Substitutions in a minibinder against a GntR family regulator

The starting design was an 80-residue minibinder that set its first helix and fourth strand against a GntR family transcriptional regulator from Bacillota. All structures and binding effects described here were computed, not measured.

Target sequence: MLNRNDSVPLYVQLQNMIRDNILSGRYKQGETIPSETQMMNMYDVTRTTIRKAISNLVNEGLLMQIHGKGTLVCLREMKQNIWNFSGFTDSIRKKNETPVSHVLEKQIVVENKTRFLKLVRLRGMKRETNTLWLTIDTSYIPLSLFPGIDRYDFAEQSLYNVMNRQYNKIPQKATLGIYPIIGDSRTKQLFGYEADIPLIMAKGEVFDEKGVETEKVEVIYGPNVEFKVATYV

Starting design: MRVNLKRAAYVVARLFVDDGDPIEVVSVRHHPDGSVSVTIRARDVDDPDNVYDVTAHVRYNDEPGGLYADAEIERKRLPQ

A model of the two together, with the target as the first chain:
């Protein structure tokens, strides 16, 4: 990943790589990252380059240098997102949370003389005391490509895993539009909120390696997903 | 109010990760045009040799209040 011919300075490239390791969970919160000497050897860069990258990450609040202990990962999480989905801390916290799906609708529909499985799922994360609902996913799956797929229980099995293992059809690309929408009584009931707030919808298509459309997808993101398109302040 | 494109890209990439598969964020790229790409690597819990990367690229569209996203899924099944 480090590119010495890039116009981007090496310390910026390194800074991004270390940040990615922190956000991915390869460097865990409260753990030390490799020493400056180790990083110099790992990336074949000067000590000045490493120190500048680390200094910038300390200023961002992602690292903390402690005399005699080294450089620790210190994820600066915003506590005001008490029940909001957080991107970079999810990999750490998800070890204590279990994904859950509830099938709201499963039926065969016909559109333009083509038969589809319409599958509507409420998806979320089960916690110790409650369930945090995150999305309502609507999938239209062509039965010509997936004969018999309507017989599977998608509260218990992954749609893409079934497509891969039972049909040898691997989704490879997707294109989506992302739009604001007005929540209604159904979204309020399902996501457990009462305010009249806009929600976000992603809508698009999924394709296999040959460019064949394997799924039409519509996702409504609940208020617990930190993902805003517009302000209403 | 601003839209956090990094979070948007991450959220879009998560759409294509099977529930329960452990993930790691492999990269976050901020492009010169202001768009953002996030790559998540996921591992199939039922088949640990099955690893896949989902890269989502999110940008503003010309219409107010909207974003475009593209996702690519790169799936590998290692030989047994």
């Amino acid at each position: 990943m480090l590119n010495r011919n890039d116009s981007v300075p090496l310390y910026v490239q390194l800074q991004n790589m270390i940040r990615d390791n922190i956000l991915s969970g390869r460097y865990k919160q409260g753990e030390t990252i490799p020493s400056e000497t180790q990083m110099m050897n790992m990336y074949d860069v000067t000590r000045t380059t490493i120190r500048k990258a680390i200094s910038n990450l300390v200023n961002e609040g992602l690292l903390m240098q402690i005399h005699g202990k080294g450089t620790l990962v210190c994820l600066r999480e915003m506590k005001q997102n008490i029940w909001n989905f957080s991107g970079f801390t999810d990999s750490i916290r998800k070890k204590n949370e279990t994904p859950v799906s509830h099938v709201l609708e499963k039926q065969i529909v016909v559109e333009n003389k083509t038969r589809f499985l319409k599958l509507v799922r409420l998806r979320g994360m089960k916690r110790e005391t409650n369930t945090l609902w995150l999305t309502i996913d609507t999938s239209y799956i062509p039965l010509s490509l997936f004969p018999g797929i309507d017989r599977y229980d998608f509260a218990e099995q992954s749609l893409y895993n079934v497509m891969n293992r039972q049909y040898n059809k691997i989704p490879q690309k997707a294109t989506l539009g992302i739009y604001p929408i007005i929540g209604d009584s159904r979204t309020k009931q399902l996501f457990g909120y009462e305010a009249d707030i806009p929600l976000i919808m992603a809508k698009g298509e999924v394709f296999d390696e040959k460019g064949v459309e394997t799924e039409k997808v519509e996702v409504i993101y609940g208020p617990n997903v930190e993902f805003k398109v517009a302000t209403y302040v | 109010m601003r839209v956090n494109l990094k979070r948007a890209a991450y959220v879009v990439a998560r759409l294509f990760v099977d529930d329960g598969d452990p993930i790691e964020v492999v990269s976050v790229r901020h492009h010169p045009d202001g768009s953002v790409s996030v790559t998540i690597r996921a591992r199939d819990v039922d088949d640990p040799d099955n690893v896949y990367d989902v890269t989502a690229h999110v940008r503003y569209n010309d219409e107010p209040g909207g974003l475009y996203a593209d996702a690519e899924i790169e799936r590998k099944r290692l030989p047994q």

On the binder's helix, Ala8, Val11, Leu15 and Phe16 faced a largely hydrophobic target surface that included Phe227, Tyr221, Val219 and Tyr160. Binder residues 67 to 73 paired backbone to backbone with the target strand running from Gln172 to Ile178. In the binder's loops, Asp19 formed a salt bridge with target Arg123, while Asp44 and Asp46 paired with target Arg165.

Step 1. When Leu15Met + Phe16Tyr was introduced into the starting design, predicted binding was greatly weakened. The original helix residues had rested on target Val219, Tyr160, Ala174 and Leu176. The variant could not be placed reliably, so a buried hydroxyl or a more flexible side chain were only possible causes. The start remained the running best.

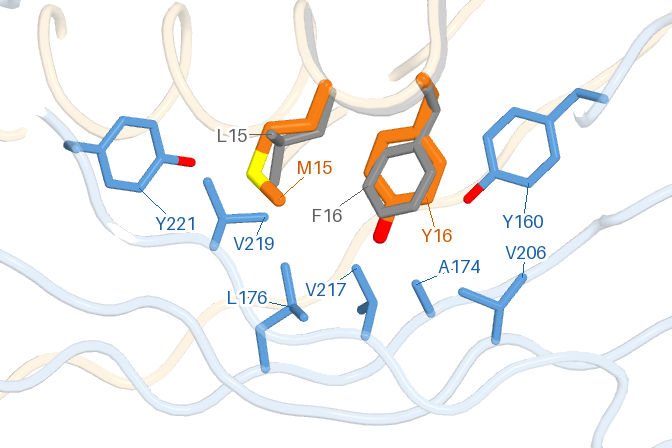
Leu15Met + Phe16Tyr overlaid on the earlier pose, with old side chains gray, new ones orange and target residues, including Tyr160, Leu176 and Val219, blue. Dashes in these pictures mark polar contacts in a single prediction; a bond that most other predictions lack is treated as absent in the text.

Step 2. With Phe16Leu + Val25Asp + Arg75Gln in place, modelled binding was weaker than for the running best. Binder Phe16 had sat against target Tyr160, Ala174 and Leu176, and binder Arg75 against target Ile170, while position 25 had no stable partner. Shorter side chains at 16 and 75 may have cost packing, but no dependable pose emerged to show it.

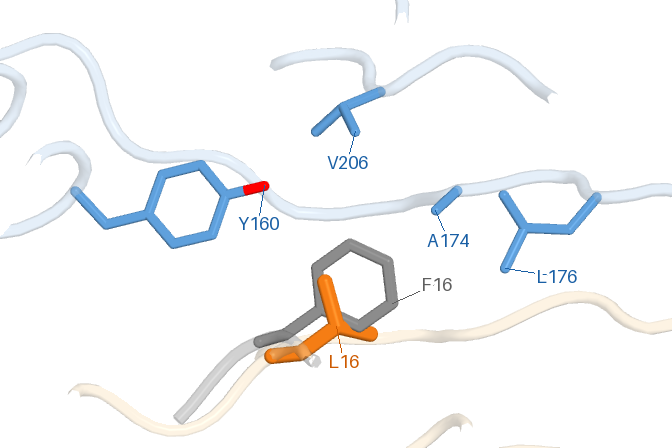
Phe16Leu overlaid on the earlier pose, beside target Tyr160, Ala174, Leu176 and Val206.

Step 3. If Val25Leu + Gly65Phe was made, binding was expected to be comparable. Neither new side chain, in the first strand or the loop, held on to the target. The binder shifted and gained helix contacts, including Leu15 with target Ile82, without a net benefit, and the pair was not kept.

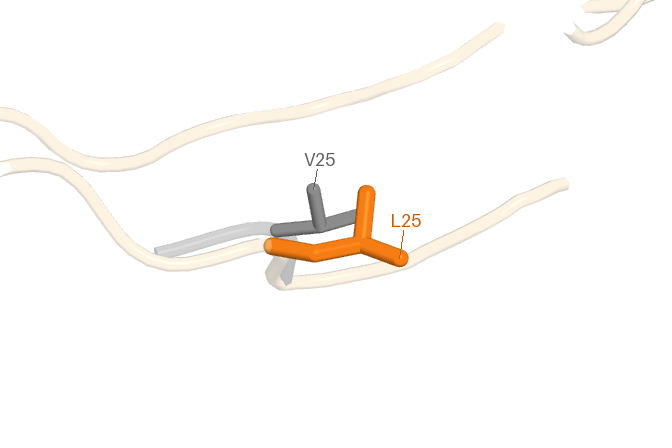
Val25Leu with the old binder overlaid on the new pose and no target residue near enough to draw.

Step 4. The binder was modified through Asp19Glu + Asp46His, and its predicted affinity fell. These loop aspartates had paired with target Arg123 and Arg165. Glutamate keeps the charge but reaches farther, and histidine gives it up, so poorer charge pairing was plausible, although the variant's placement was uncertain.

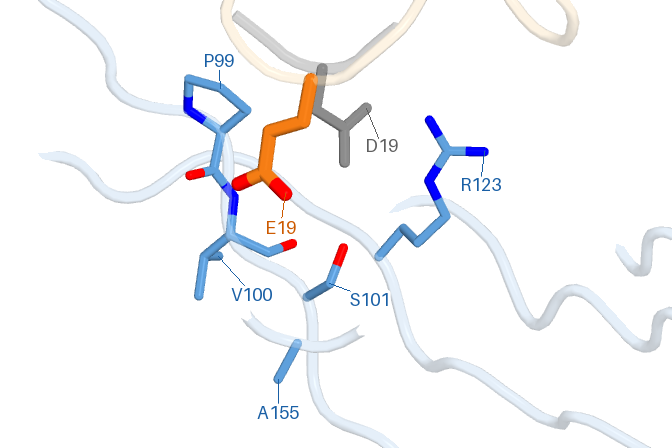
Asp19Glu overlaid on the earlier pose, near target Pro99 and Arg123.

Step 5. Relative to the running best, Val11His + Gly66Phe greatly strengthened the predicted association. On the helix, His11 kept valine's contacts with target Tyr221, Val225 and Phe227 and added backbone-involving hydrogen bonds with Tyr221 and Glu226. In the loop, Phe66 lay against target Tyr179, where glycine had only grazed Ile178. The pose moved, bringing binder Val12 onto target Ile178. Either the hydrogen bonds or the added packing could have helped, and both substitutions were carried forward.

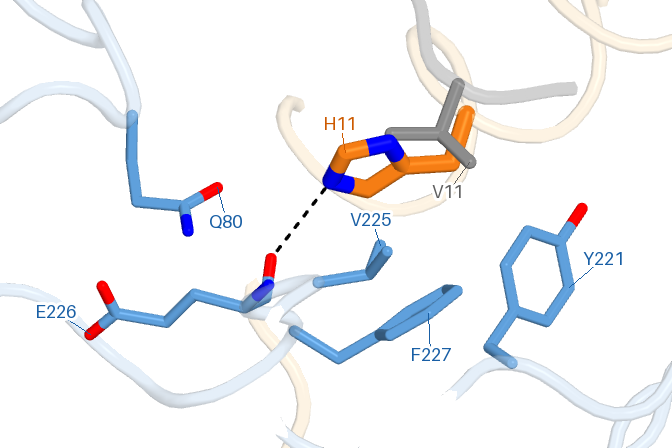
Val11His among target Tyr221, Val225, Glu226 and Phe227.

Step 6. When Arg7Val + Val25Asp was introduced into the running best, computed binding improved. Helix position 7 traded a salt bridge with target Glu226 for packing against Phe85, while Asp25 in the binder's first strand only brushed target Trp83. The binder resettled with Tyr10 and His11 against target Phe88, though it lost its hydrogen bond to target Ser158. A small nonpolar side chain may suit this aromatic patch, but its effect was not isolated. Both substitutions were kept.

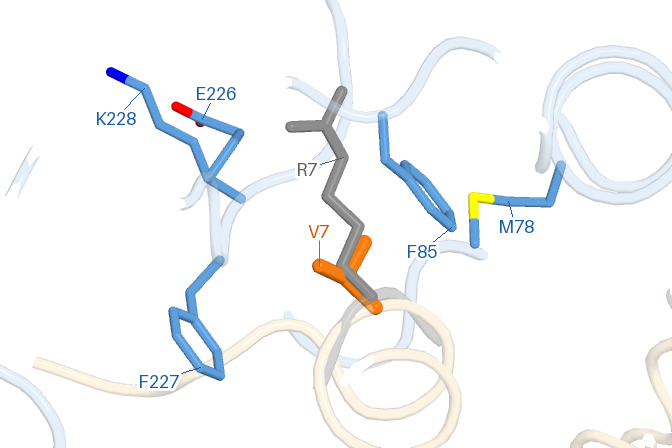
Arg7Val near target Phe85, Glu226 and Phe227, with the old binder overlaid on the new pose.

Step 7. With Asp25Glu + Pro32Ile + Ala69Leu in place, predicted binding was weaker than for the running best. Loop position 32 lost a backbone hydrogen bond to target Arg19, and Glu25 found no lasting partner. Strand position 69, by now paired with target Ile178, gained no contact from the larger leucine. The binder's helix also let go of target Met78 and Phe88, which may have contributed.

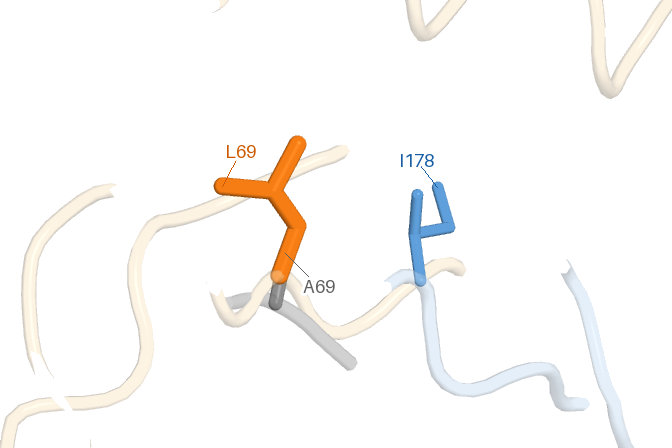
Ala69Leu beside target Ile178.

Step 8. If Val12Ser + Asp46Pro was made, binding was expected to be much poorer. On the helix, Val12 had nestled against target Leu176 and Ile178, whereas serine hardly reached the surface. Proline removed the loop's salt bridge to target Arg165, and the binder's N-terminus came away from target Phe227 as the pose changed. Hydrophobic and electrostatic losses may have added together.

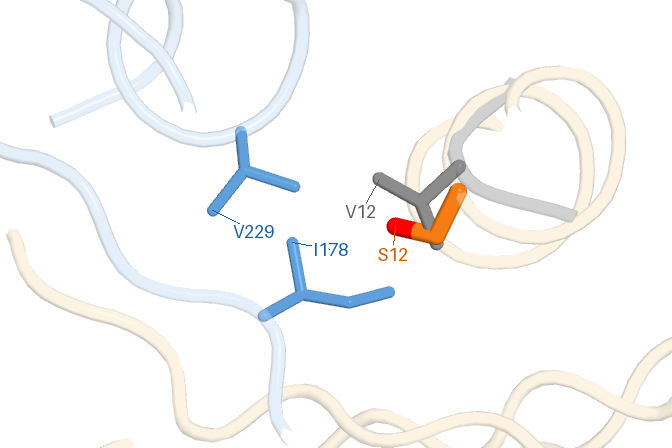
Val12Ser near target Ile178 and Val229, with the old binder overlaid on the new pose.

Step 9. The binder was modified through Lys6Ala + Tyr68Leu + Asp70Ala, and its predicted affinity rose. In the fourth strand, Leu68 kept the backbone bond to target Ile178 and the packing with Tyr179 and Pro180, but no longer reached Ile200. Position 70 stayed marginal, and helix position 6 gave up target Gly61 and Met78. The contacts did not explain the gain, though removing charges from the interface rim might lower the cost of shedding water. All three substitutions were carried forward.

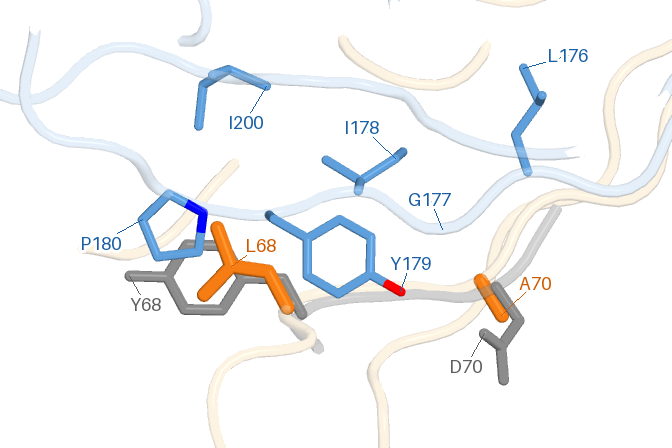
Tyr68Leu + Asp70Ala along target Leu176 to Pro180 and near Ile200.

Step 10. Relative to the running best, Asp19Asn + Arg29Trp + His30Asn made little difference to the modelled association. Binder Asn19 stayed on target Pro99 without the salt bridge to Arg123. In the first strand, Asn30 loosened histidine's hold on target Leu23 and Leu62, and position 29 remained unengaged. The lost contacts seemed dispensable, or were offset by binder Val26 meeting target Trp83. The set was not kept.

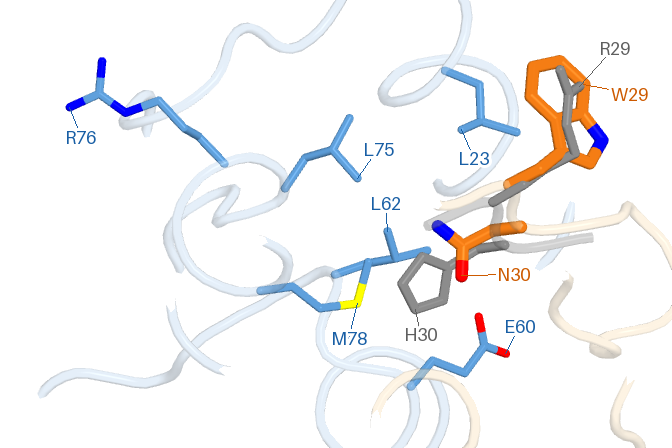
Arg29Trp + His30Asn near target Leu23, Glu60, Leu62 and Met78.

Step 11. When Asn4Trp + Asp46His + Leu68Trp was introduced into the running best, predicted binding was weakened. Both tryptophans added packing, Trp4 with target Met78 and Trp68 with target Cys74 and Ile200. However, binder His46 lost the salt bridge to target Arg165 and the hydrogen bond to Asn161, and the pose shifted, breaking N-terminal contacts. These losses apparently outweighed the extra aromatic surface.

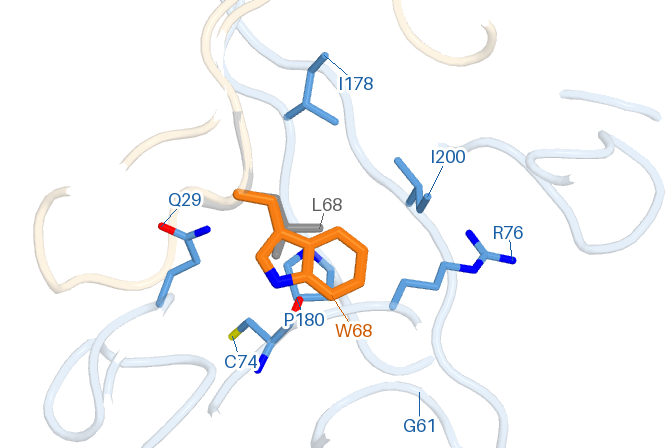
Leu68Trp near target Cys74, Pro180 and Ile200, with the old binder overlaid on the new pose.

Step 12. With His11Ile + Leu15His in place, computed binding was weaker than for the running best. Binder Ile11 still touched target Tyr221 and Phe227 but lacked the hydrogen bonds seen with histidine. One helical turn along, His15 gained a hydrogen bond to target Tyr160 and left Tyr221. Moving the polar ring toward target Val219 may have put it in surroundings better suited to leucine.

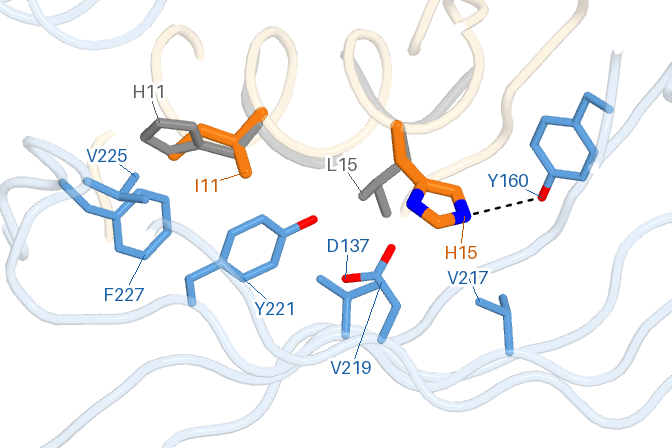
His11Ile + Leu15His facing target Tyr160, Val219, Tyr221 and Phe227.

Step 13. If Val7Ser + Phe16Leu was made, binding was expected to be far poorer. Serine lost valine's packing against target Phe85 and Phe227, and leucine kept target Tyr160 and Val206 but not Ala174. The binder's fourth strand slipped back to its starting register, with Ala69 opposite target Leu176. Less hydrophobic bulk at both ends of the helix probably loosened the fit.

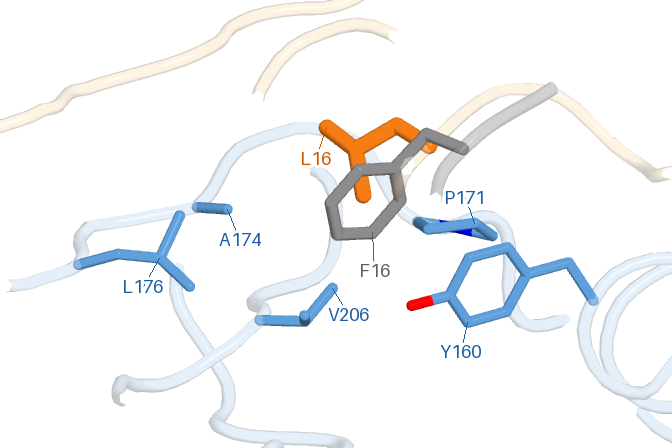
Phe16Leu among target Tyr160, Ala174 and Val206.

Step 14. The binder was modified through Val7Asn + Arg29Tyr + Ala69Phe, and its modelled affinity fell. Binder Asn7 only skimmed the surface where valine had engaged target Phe85 and Phe227. Binder Tyr29 found no partner, Phe69 made the same contacts as alanine, and neighbouring Leu68 lost target Tyr179. A polar residue at 7 or crowding at 69 could each have been responsible.

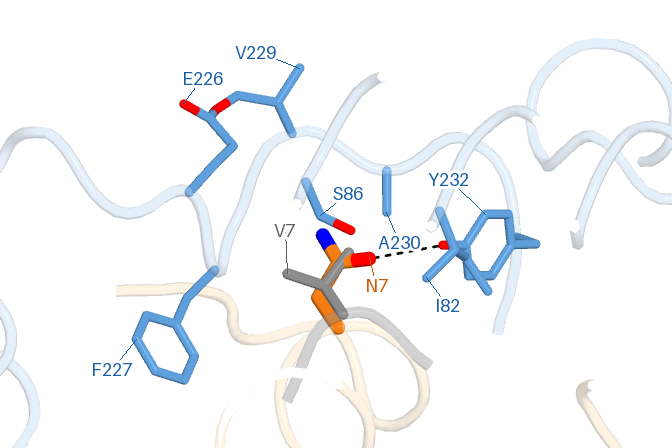
Val7Asn near target Ile82, Glu226 and Phe227.

Step 15. Relative to the running best, Arg59Tyr + Pro64Glu + Phe66Gly weakened the predicted association. Binder positions 59 and 64 had no stable contacts before or after, and Phe66 by now only grazed target Ile178, Tyr179 and Pro180. Even so, the fourth strand returned toward its starting register and binder Leu15 left target Tyr221. This suggested an indirect effect, perhaps through a more flexible loop.

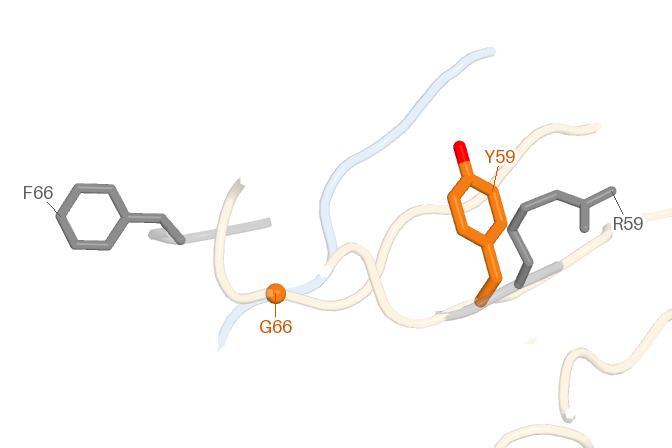
Arg59Tyr + Phe66Gly with the old binder overlaid on the new pose and no target residue near enough to draw.

Step 16. When Pro32Leu + Ile73Val was introduced into the running best, predicted binding was left essentially unchanged. In the loop, Leu32 picked up target Arg19 and Asp20. In the fourth strand, Val73 kept its backbone pairing with target Ala174 but fell short of Leu176. Small gains and losses may have cancelled, and the pair was not kept.

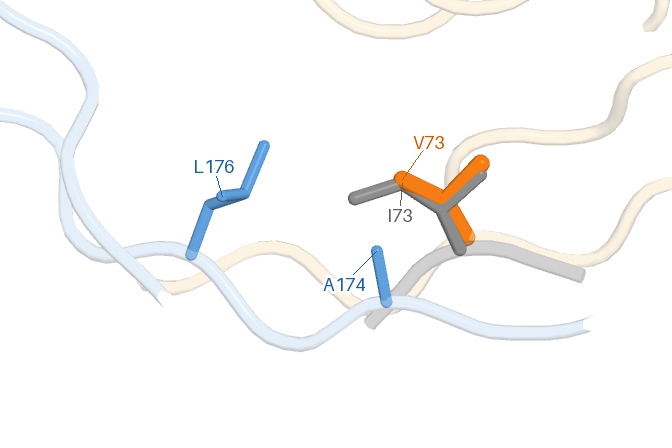
Ile73Val beside target Ala174 and Leu176.

Step 17. With Val3Ala + Phe16Lys + Ser27Thr in place, modelled binding was much weaker than for the running best. Binder Lys16 formed a hydrogen bond with target Tyr160 and a salt bridge with Glu215, but these may not have repaid the cost of placing a charge in a largely nonpolar pocket. Binder Ala3 lost target Phe227, Thr27 made no lasting contact, and the shifted pose broke the bond from binder His11 to target Glu226.

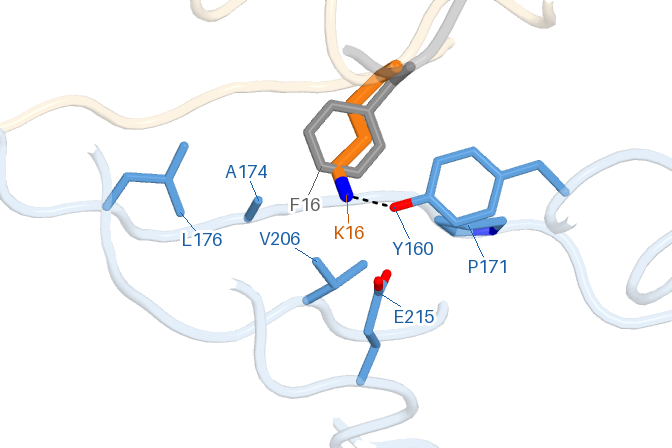
Phe16Lys among target Tyr160, Val206 and Glu215.

Step 18. If Phe16Met + Leu68Ile was made, binding was expected to be far poorer. Methionine moved away from target Tyr160 and Val206 toward Pro171 and Lys173. Binder Ile68 lost both the backbone bond to target Ile178 and the packing against Tyr179 and Pro180, and the strand again took its starting register. Both replacements were hydrophobic, so shape seemed to matter at one or both sites.

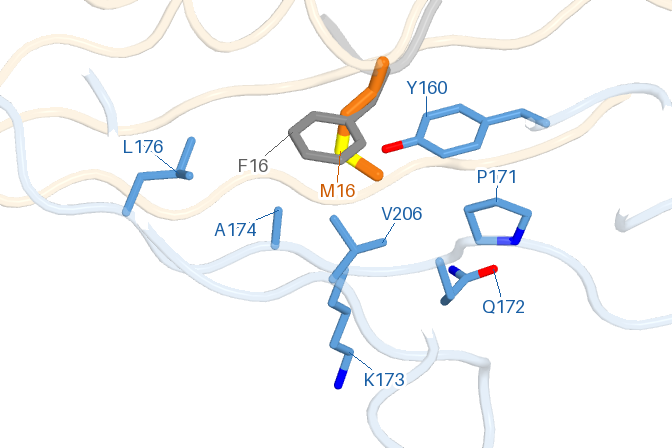
Phe16Met among target Tyr160, Pro171, Lys173, Ala174 and Val206.

The best design overall came from step 9 and carried Lys6Ala + Arg7Val + Val11His + Val25Asp + Gly66Phe + Tyr68Leu + Asp70Ala. It was predicted to bind far better than the start, with a confidently modelled interface.

Final design: MRVNLAVAAYHVARLFVDDGDPIEDVSVRHHPDGSVSVTIRARDVDDPDNVYDVTAHVRYNDEPGFLLAAAEIERKRLPQ

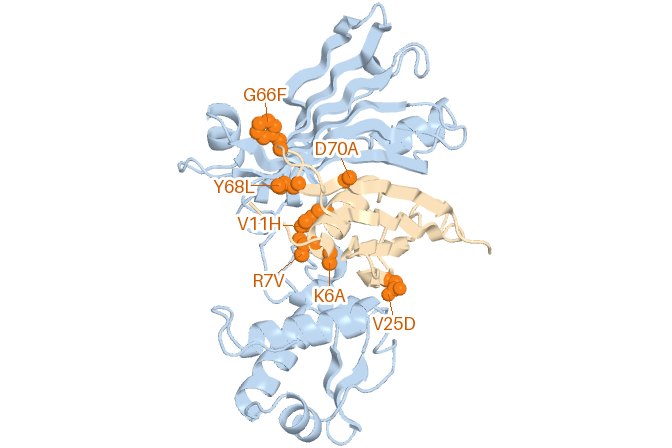
The final complex, with the target pale blue, the binder pale orange and side chains that differ from the start as orange spheres.

Because substitutions always came in groups, preferences at single positions remained inferences. On the binder's helix, the predictions favored a small nonpolar residue at 7 against target Phe85 and Phe227, and histidine at 11 for both packing and hydrogen bonding around target Tyr221 and Glu226. They favored aliphatic residues at 12 and 15 over target Leu176, Ile178 and Val219, and phenylalanine at 16 against target Tyr160, Ala174 and Val206. Every variant that replaced that phenylalanine fared worse.

Beyond the helix, the predictions favored a fourth strand paired along target Gln172 to Ile178, with leucine at binder position 68, alanine at 69 and phenylalanine at 66 in the preceding loop. Aspartate at binder position 46, facing target Arg165, appeared more valuable than the salt bridge to target Arg123. Designs fared worse when they included polar residues at binder positions 7, 12 or 15, extra bulk at 68 or 69, or loss of the charge at 46, even where the variant gained new contacts.